# Antibody Fv designs against HPr

The target is HPr, a small bacterial phosphocarrier protein involved in sugar uptake. The site is a surface of helices and adjoining loops, with both nonpolar and basic side chains.

Target sequence: MKKFEYVIKEPVGIHARPASLLVKEASKFKSNIIIFRDEENANVKRLMSLMALGIKCSETVKFEVEGEDEEIAAEQMEKFCQLNL

Starting Fv: VH: EVQLLESGGGLVQPGGSLRLSCAASGFTLSSDLMAWVRQAPGKGLEWVSLLIPSGDIAYYADSVKGRFTISRDNSKNTLFLQMNRLRVEDTAVYFCVRYDTSGDDPSLLWGRGTLVTVSS VL: DIQMTQSPSTLSASVGDRVTMTCRASQTVDILVAWYQQKPGKAPKLLIYQASDLASGIPSRFSGSGSGTEFTLTISSLQPDDVATYYCQQFDPPSTFGLGTKVEIK

A model of the two together, with the target as the first chain:
């Protein structure tokens, strides 16, 4: 299992278009990818679950990535956040 | 039993207001993503509004933005749609929709709908 | 807004036929498409989500495919219970529905 944290810089948070982009990126990987907002979590590959978290700009989120491609998946997801969130 | 029951529809003149209610039973409404979807008689589905569980972020279709407000009252486990400055083209059956995201697969629950008729 | 163009508007087939209907998005929506079945006087029922994932309790004769701008719902062997109108919905906000495909038995 690989883990990383990220502070959201996207002004609208993880809603609407940013949420759909995150789902598309996560879907490239076979690993299970879970995002945490405090005690709540969602499967990043499921748009409605992700939107339900209501993650806002300036919030810190945690990713947990586990699977056969977890190393590259975690690396690429973190880079995606840095470039897009 | 998990249910959604819409009410508050009826006949109203153009320019008027209505407030639709959607009472939830068998689950806590504030833990799920909730939406309104409408269907004009003999027509297709049209998404109207979405409220995230935190209750502070809502989305609206362009056709209703500025006129409709989605909200909820957690103490009554009820979702609302306040509809102002109603137009003839707002005539439709309005459905309350729950997106249950607690499981691995999403499940949707639709209410039976409530008819709003906007007519002079 | 992203327009969803459904075709055909009406589809007539015999019991047991394989039927296919399509939905085209005016710009890419990746896999963020759902399909619904609606019978007269009833609320819609979710069949497929995220383009190809079968919803719980839905018969395996229903399947979805597609990515990007073109999406397909297939009924492998049409049954009398499948007479309904079918809608696609895209979830790239603001969400939009197609106009529907009405399926009839010959």
């Amino acid at each position: 299992m690989k883990k990383f944290e990220y502070v959201i810089k996207e002004p609208v948070g993880i809603h609407a278009r940013p949420a759909s982009l995150l789902v598309k990126e996560a879907s490239k990987f076979k690993s299970n990818i879970i995002i945490f907002r405090d005690e709540e979590n969602a499967n990043v590959k499921r748009l409605m679950s992700l939107m339900a978290l209501g993650i806002k700009c300036s919030e810190t989120v945690k990713f947990e990535v586990e699977g056969e491609d977890e190393e590259i998946a975690a690396e690429q997801m973190e880079k995606f956040c840095q470039l897009n969130l | 039993e998990v249910q959604l029951l819409e009410s508050g529809g009826g006949l109203v003149q153009p320019g008027g207001s209505l407030r639709l209610s959607c009472a939830a039973s068998g689950f806590t409404l504030s833990s799920d993503l909730m939406a309104w979807v409408r269907q004009a008689p003999g027509k297709g589905l049209e998404w109207v509004s979405l409220l995230i569980p935190s209750g502070d972020i809502a989305y609206y279709a362009d056709s209703v933005k500025g006129r409709f407000t989605i909200s909820r009252d957690n103490s009554k486990n009820t979702l609302f749609l306040q509809m102002n400055r109603l137009r003839v083209e707002d005539t439709a059956v309005y459905f309350c929709v729950r997106y249950d995201t607690s499981g691995d697969d999403p499940s949707l629950l639709w209410g039976r709908g409530t008819l709003v008729t906007v007519s002079s | 807004d992203i327009q969803m163009t459904q075709s055909p508007s009406t589809l007539s087939a015999s019991v047991g036929d394989r039927v296919t209907m399509t939905c085209r998005a005016s710009q890419t929506v990746d896999i963020l498409v759902a399909w619904y079945q609606q019978k007269p006087g009833k609320a819609p029922k979710l069949l497929i989500y995220q383009a190809s994932d079968l919803a719980s309790g839905i018969p395996s004769r229903f399947s979805g495919s597609g990515s990007g701008t073109e999406f397909t719902l297939t009924i492998s062997s049409l049954q009398p219970d499948d007479v309904a109108t079918y809608y696609c919905q895209q979830f790239d906000p603001p969400s939009t529905f197609g106009l529907g495909t009405k399926v009839e038995i010959k």

Every structure and binding outcome here is a prediction from modeled complexes, not a measurement. Binder residues carry H: or L: for the heavy or light chain, target residues have no prefix, and numbering is sequential along each chain. Each design is made from the incumbent, the best design so far, and compared with it.

1. L:D30→Y replaces a CDR-L1 aspartate that rests against K24. Our model estimates that the swap leaves binding about the same, so the starting Fv remains the incumbent. The tyrosine lies on S20 and L21 instead, apparently an even trade.

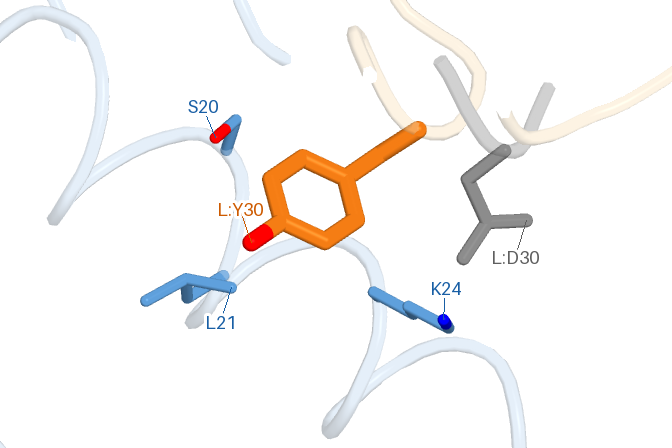
L:D30→Y near S20, L21 and K24, with the old side chain gray, the new one orange and target residues blue. The close-ups each come from a single predicted structure, whose polar contacts are dashed; the discussion ignores those that don't recur across predictions.

2. L:D92→L removes a CDR-L3 aspartate that forms a salt bridge with R17 and a hydrogen bond to S20. Where this swap is made, predicted affinity climbs, and the design becomes the incumbent. The leucine sits against S20. Elsewhere, L:D30 pairs with K24, and L:Y49 and the H:D104 backbone engage R46, while H:Y59 stops packing against H15. These gains around the interface may outweigh the lost polar bonds.

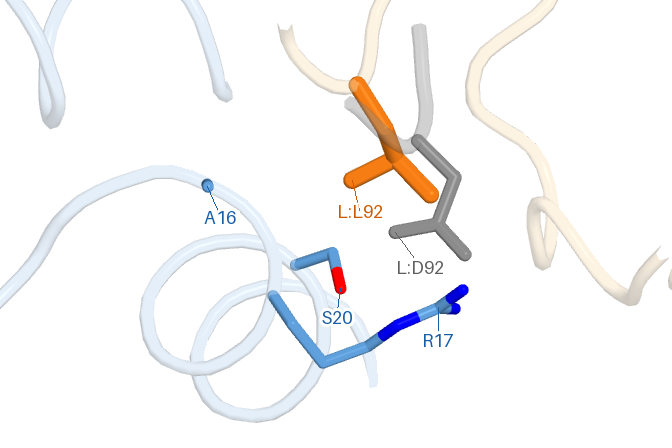
L:D92→L beside target residues A16, R17 and S20.

3. H:D56→S changes a CDR-H2 residue salt-bridged to K56. Once it is introduced, the modeled interaction weakens, and the swap is dropped. The binder adopts a different pose, with the serine hydrogen-bonded to E40. The charge pair probably helps orient this incumbent.

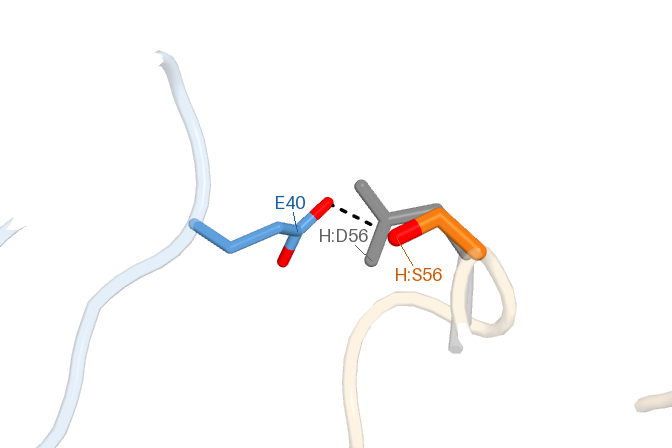
H:D56→S with target E40, the old binder laid onto the new pose.

4. H:L33→I, H:P53→R, H:D104→S and L:D53→E come together. Beforehand, H:L33 touches M48 and A52, H:P53 touches A52, and both the H:D104 backbone and L:D53 bond to R46. For predicted binding, the set is detrimental and is not kept. The isoleucine and serine retain the old contacts, and the arginine adds a salt bridge to E40. However, the longer glutamate loses R46, and L:P93 leaves M51. Those losses may matter, though no swap is tested alone.

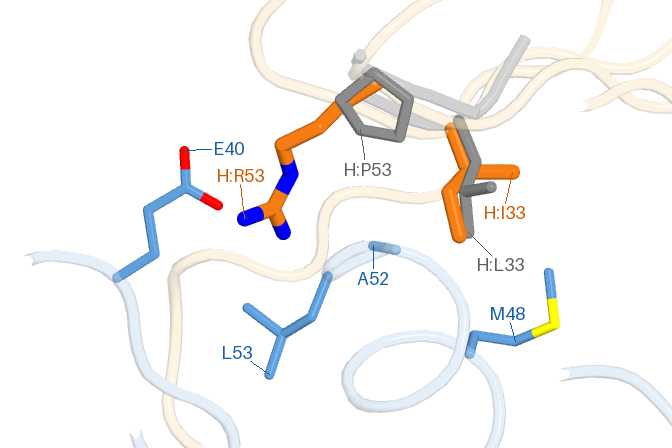
H:L33→I and H:P53→R with target E40, M48, A52 and L53.

5. This design combines H:D104→Y, L:Y49→N, L:F91→H and L:P93→A. The first two positions contact R46, while in CDR-L3, L:F91 covers L47 and M48 and L:P93 meets A16 and M51. Our model estimates diminished binding, and the incumbent stays. The tyrosine only grazes N43 and R46, the asparagine has no stable partner, the histidine keeps just M48, and the alanine scarcely reaches A16. Reduced nonpolar packing is a plausible shared cause.

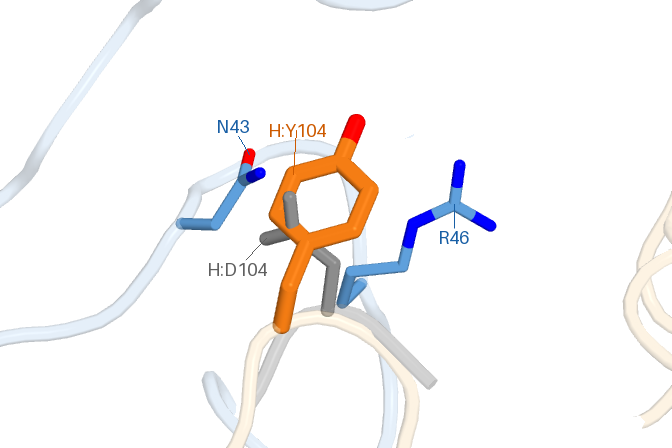
H:D104→Y near target N43 and R46.

6. L:L32→F enlarges a CDR-L1 side chain lying against S20 and L47. With this swap, computed affinity rises, and the design takes over as incumbent. Phenylalanine keeps both neighbors and also reaches V23, so its ring probably covers this largely nonpolar patch more fully.

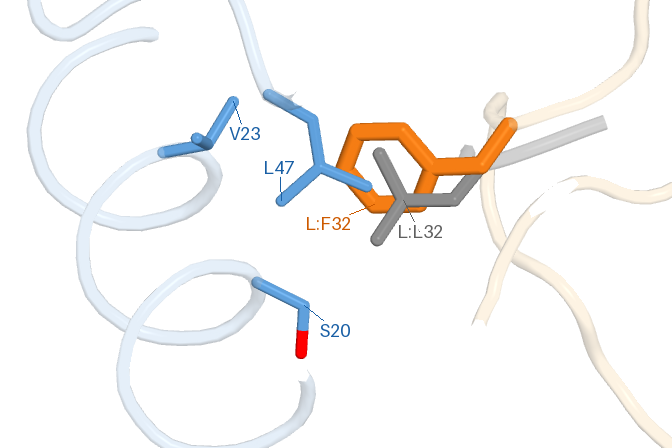
L:L32→F among target S20, V23 and L47.

7. The swaps are H:Y59→R, H:T101→R, L:Y49→F and L:D53→S. In the incumbent, H:Y59 hydrogen-bonds to H15 and the A16 backbone, H:T101 rests on M48 and S49, and both light-chain residues hold R46. Once they are introduced, the predicted interaction weakens greatly, and the set is discarded. The pose shifts: H:R59 stays with H15, H:R101 reaches the N41 backbone, and CDR-H2 picks up R37, A52 and L53. Both swapped light-chain positions release R46, and L:Q50 loses K45, R46 and L47. Added positive charge may suit this basic site poorly.

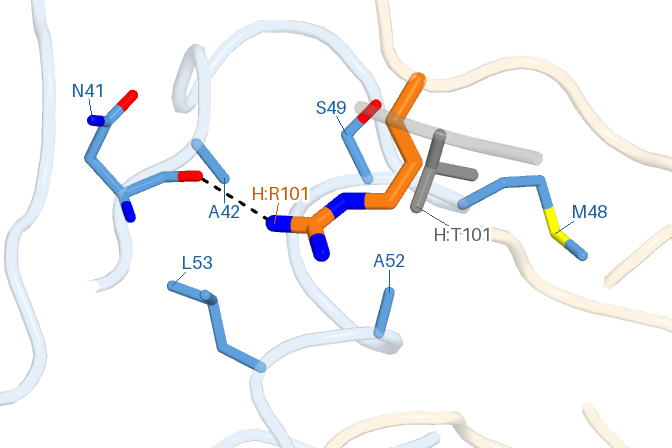
H:T101→R with target N41, A42, M48, S49, A52 and L53.

8. H:L33→Y alters the CDR-H1 leucine that sits on M48 and A52. As far as modeled binding goes, the swap is strongly detrimental, so leucine stays. The tyrosine keeps those neighbors, adds M51 and hydrogen-bonds to the A52 backbone, so the contacts do not explain the loss. A bulky ring with a polar tip may be costly to bury here.

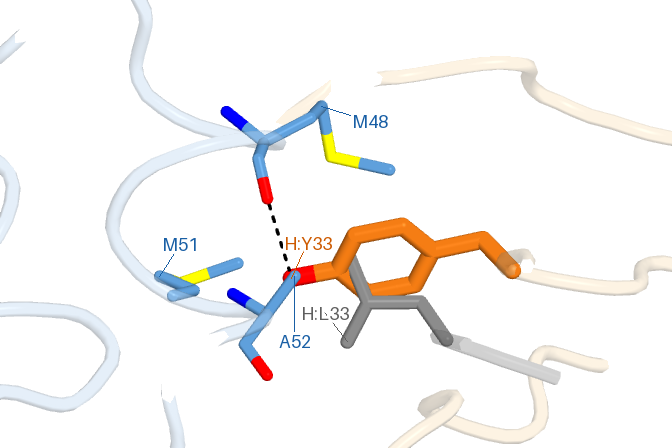
H:L33→Y beside target M48, M51 and A52.

9. H:Y59→L, L:F32→N, L:Y49→D and L:Q50→V are made at once. H:Y59 engages H15 and A16, L:F32 covers S20, V23 and L47, and the other two touch R46, with L:Q50 also bonding to the K45 and L47 backbones. Our model estimates sharply diminished binding, and none is kept. The leucine retains only A16, the valine only R46, and the aspartate nothing steady. The asparagine takes over the backbone bonds but gives up the ring's packing, and L:F91 loses L47. Uncovering that patch probably costs more than new contacts at S20 and S27 return.

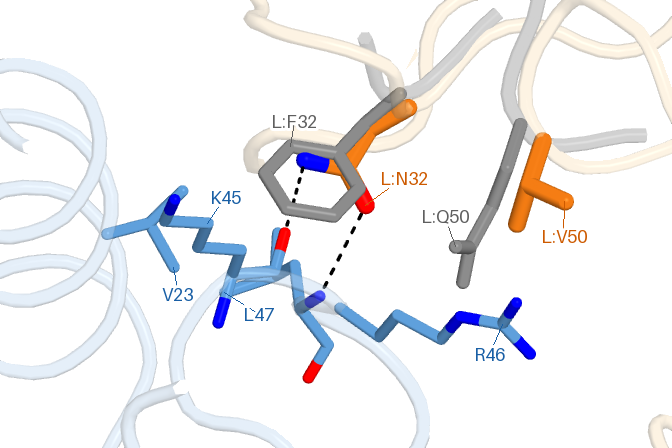
L:F32→N and L:Q50→V with target V23, K45, R46 and L47, the old binder laid onto the new pose.

10. L:D30→S replaces an aspartate that, in this incumbent, only brushes K24. Where it is made, predicted affinity is roughly preserved, and the incumbent stands. Serine brushes K24 too, which suggests there is little to lose in this setting.

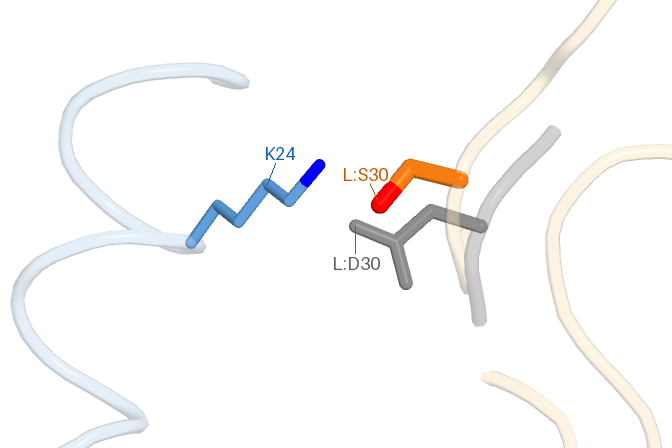
L:D30→S near target K24.

11. L:Y49→E changes a framework tyrosine lying against R46. Once it is introduced, the computed interaction persists essentially unaltered, and tyrosine is retained. The glutamate forms a salt bridge with R46, seemingly worth about as much as the packing it replaces.

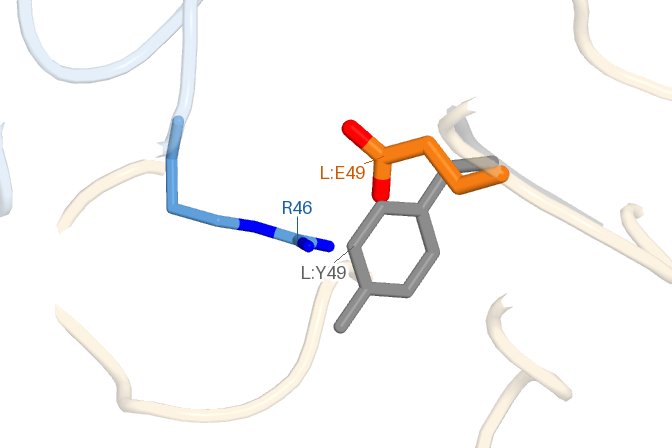
L:Y49→E beside target R46.

12. H:Y59→I removes the CDR-H2 ring that rests on A16 and hydrogen-bonds to its backbone and to H15. For predicted binding, the swap is about neutral and is not adopted. Isoleucine makes only glancing contact with H15. The tyrosine's bonds may contribute little overall, as can happen when water competes for the same groups.

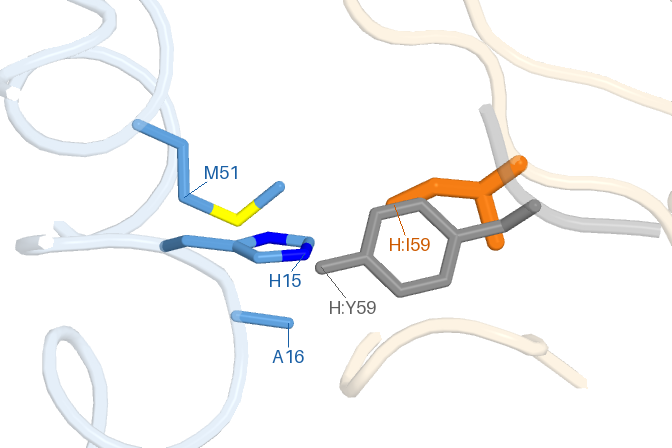
H:Y59→I with target H15, A16 and M51.

13. This design carries H:D56→E, H:T101→Y, L:Q50→Y and L:P93→V. The old residues contact, in turn, K56; M48 and S49; K45, R46 and L47; and A16 and M51. Our model estimates reduced binding, so the incumbent holds. The glutamate preserves the K56 salt bridge, but H:Y101 trades M48 for A52, L:Y50 loses the K45 backbone bond, and the valine loses A16. Any of these could contribute.

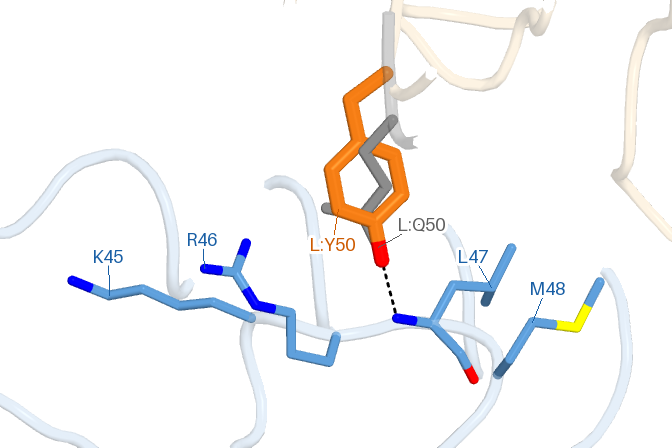
L:Q50→Y with target K45, R46, L47 and M48.

14. H:D32→Y, H:I52→V, H:G55→L and L:F91→Y come together. H:D32 and H:G55 have no lasting target contact, H:I52 grazes M51, and L:F91 covers L47 and M48. With these swaps, predicted affinity climbs, and all four enter the incumbent. The leucine lies against H15, G54 and K56, while the other three behave much as before. Neighboring H:S54 gains hydrogen bonds to R37 and the G54 backbone, although H:Y59 loses its bond to H15 and L:Q50 its bond to L47. The broader CDR-H2 contact is a likely reason, but no swap can be credited alone.

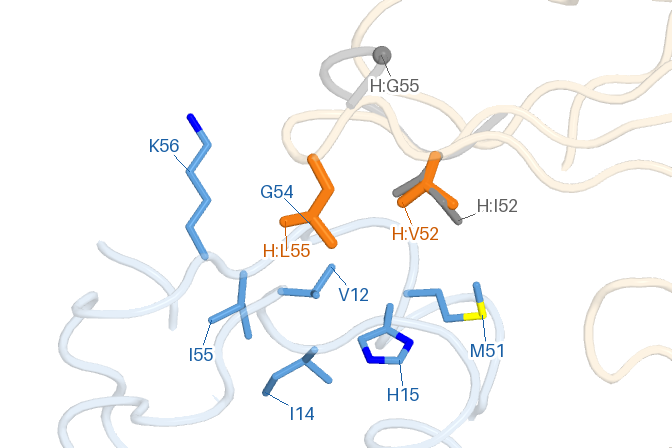
H:G55→L and H:I52→V with target residues including H15, M51, G54 and K56, the old binder laid onto the new pose.

15. The swaps are H:S54→E, H:Y59→V, H:T101→N and L:P93→V. Beforehand, H:S54 holds R37 and G54, H:Y59 holds A16, H:T101 meets M48 and S49, and L:P93 meets A16 and M51. Once they are introduced, the modeled interaction weakens greatly, and the set is rejected. The binder cannot be placed reliably, so its new contacts are unknown. Disturbing three loops at once may remove too much support.

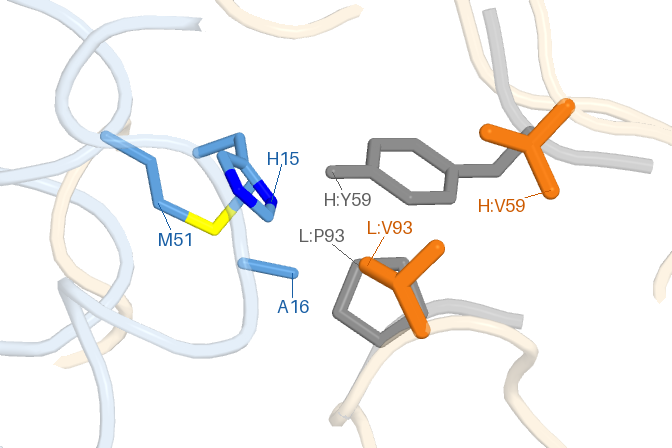
L:P93→V and H:Y59→V with target H15, A16 and M51, the variant laid onto the earlier design's pose.

16. L:D30→S is made again, now where the aspartate forms a salt bridge with K24. As far as predicted binding goes, it is detrimental, and aspartate stays. Serine finds no steady partner, and H:S54 loses its packing against G54. The contrast with design 10 probably arises because there is now a charge pair to break.

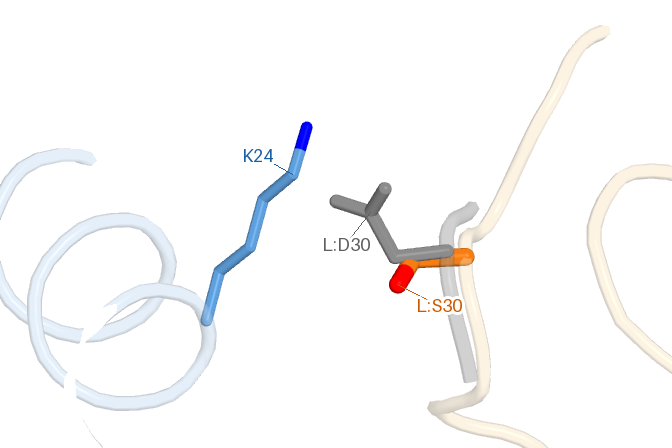
L:D30→S shown with target K24.

17. H:D104→G strips the side chain from a CDR-H3 residue in marginal contact with R46. Our model estimates diminished binding, and the swap is dropped. Glycine's contact is equally marginal, so contacts offer no explanation. Extra loop flexibility or the loss of negative charge may be responsible.

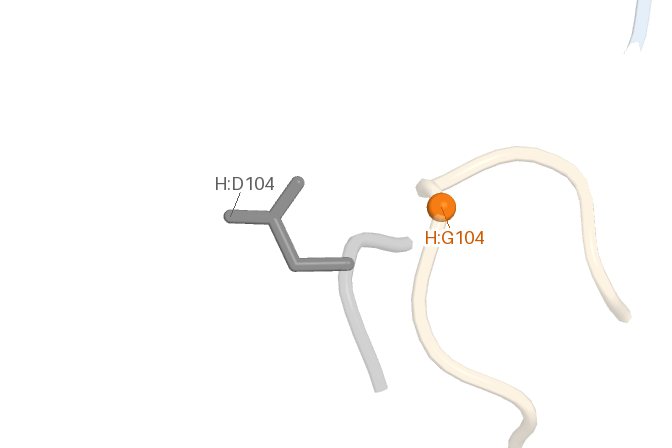
H:D104→G, with no target residue close enough to draw.

## The resulting binder

Design 14 is the best overall, with a confidently modeled interface and far better predicted binding than the start. It carries L:D92→L, L:L32→F, H:D32→Y, H:I52→V, H:G55→L and L:F91→Y.

Final Fv: VH: EVQLLESGGGLVQPGGSLRLSCAASGFTLSSYLMAWVRQAPGKGLEWVSLLVPSLDIAYYADSVKGRFTISRDNSKNTLFLQMNRLRVEDTAVYFCVRYDTSGDDPSLLWGRGTLVTVSS VL: DIQMTQSPSTLSASVGDRVTMTCRASQTVDIFVAWYQQKPGKAPKLLIYQASDLASGIPSRFSGSGSGTEFTLTISSLQPDDVATYYCQQYLPPSTFGLGTKVEIK

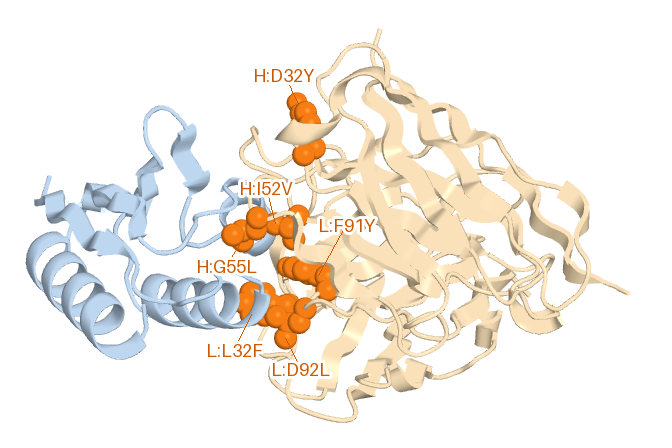
The final complex, with the target pale blue, the binder pale orange and side chains that differ from the start as orange spheres.

## What HPr wants from a binder

The predictions favor close, largely nonpolar cover over L47, M48, M51 and A52. That means aromatic rings at L:32 and L:91, leucine at H:33, prolines at H:53 and L:93, and a compact threonine at H:101. Of these, only L:32 and H:33 are tested singly. Leucine is also favored over aspartate at L:92, perhaps indirectly, since it is not a steady contact in the final complex. Leucine at H:55, beside H:S54, extends the interface over G54 and K56, though its support comes from a combined design.

Around this core, the predictions favor partners for the target's basic residues: aspartate at L:53 for R46, glutamine at L:50 for the K45 backbone, and aspartate at L:30 when it can pair with K24. The aspartates at H:56 and H:104 are also preferred to the small neutral residues tried singly there, although neither is a firm final contact. There is latitude at L:49 for glutamate and at H:59 for isoleucine.

The predictions disfavor tyrosine at H:33, along with combinations that add arginines to the heavy-chain loops, uncover L47 or M48, or release R46. An added hydrogen bond or salt bridge does not by itself signal better predicted binding.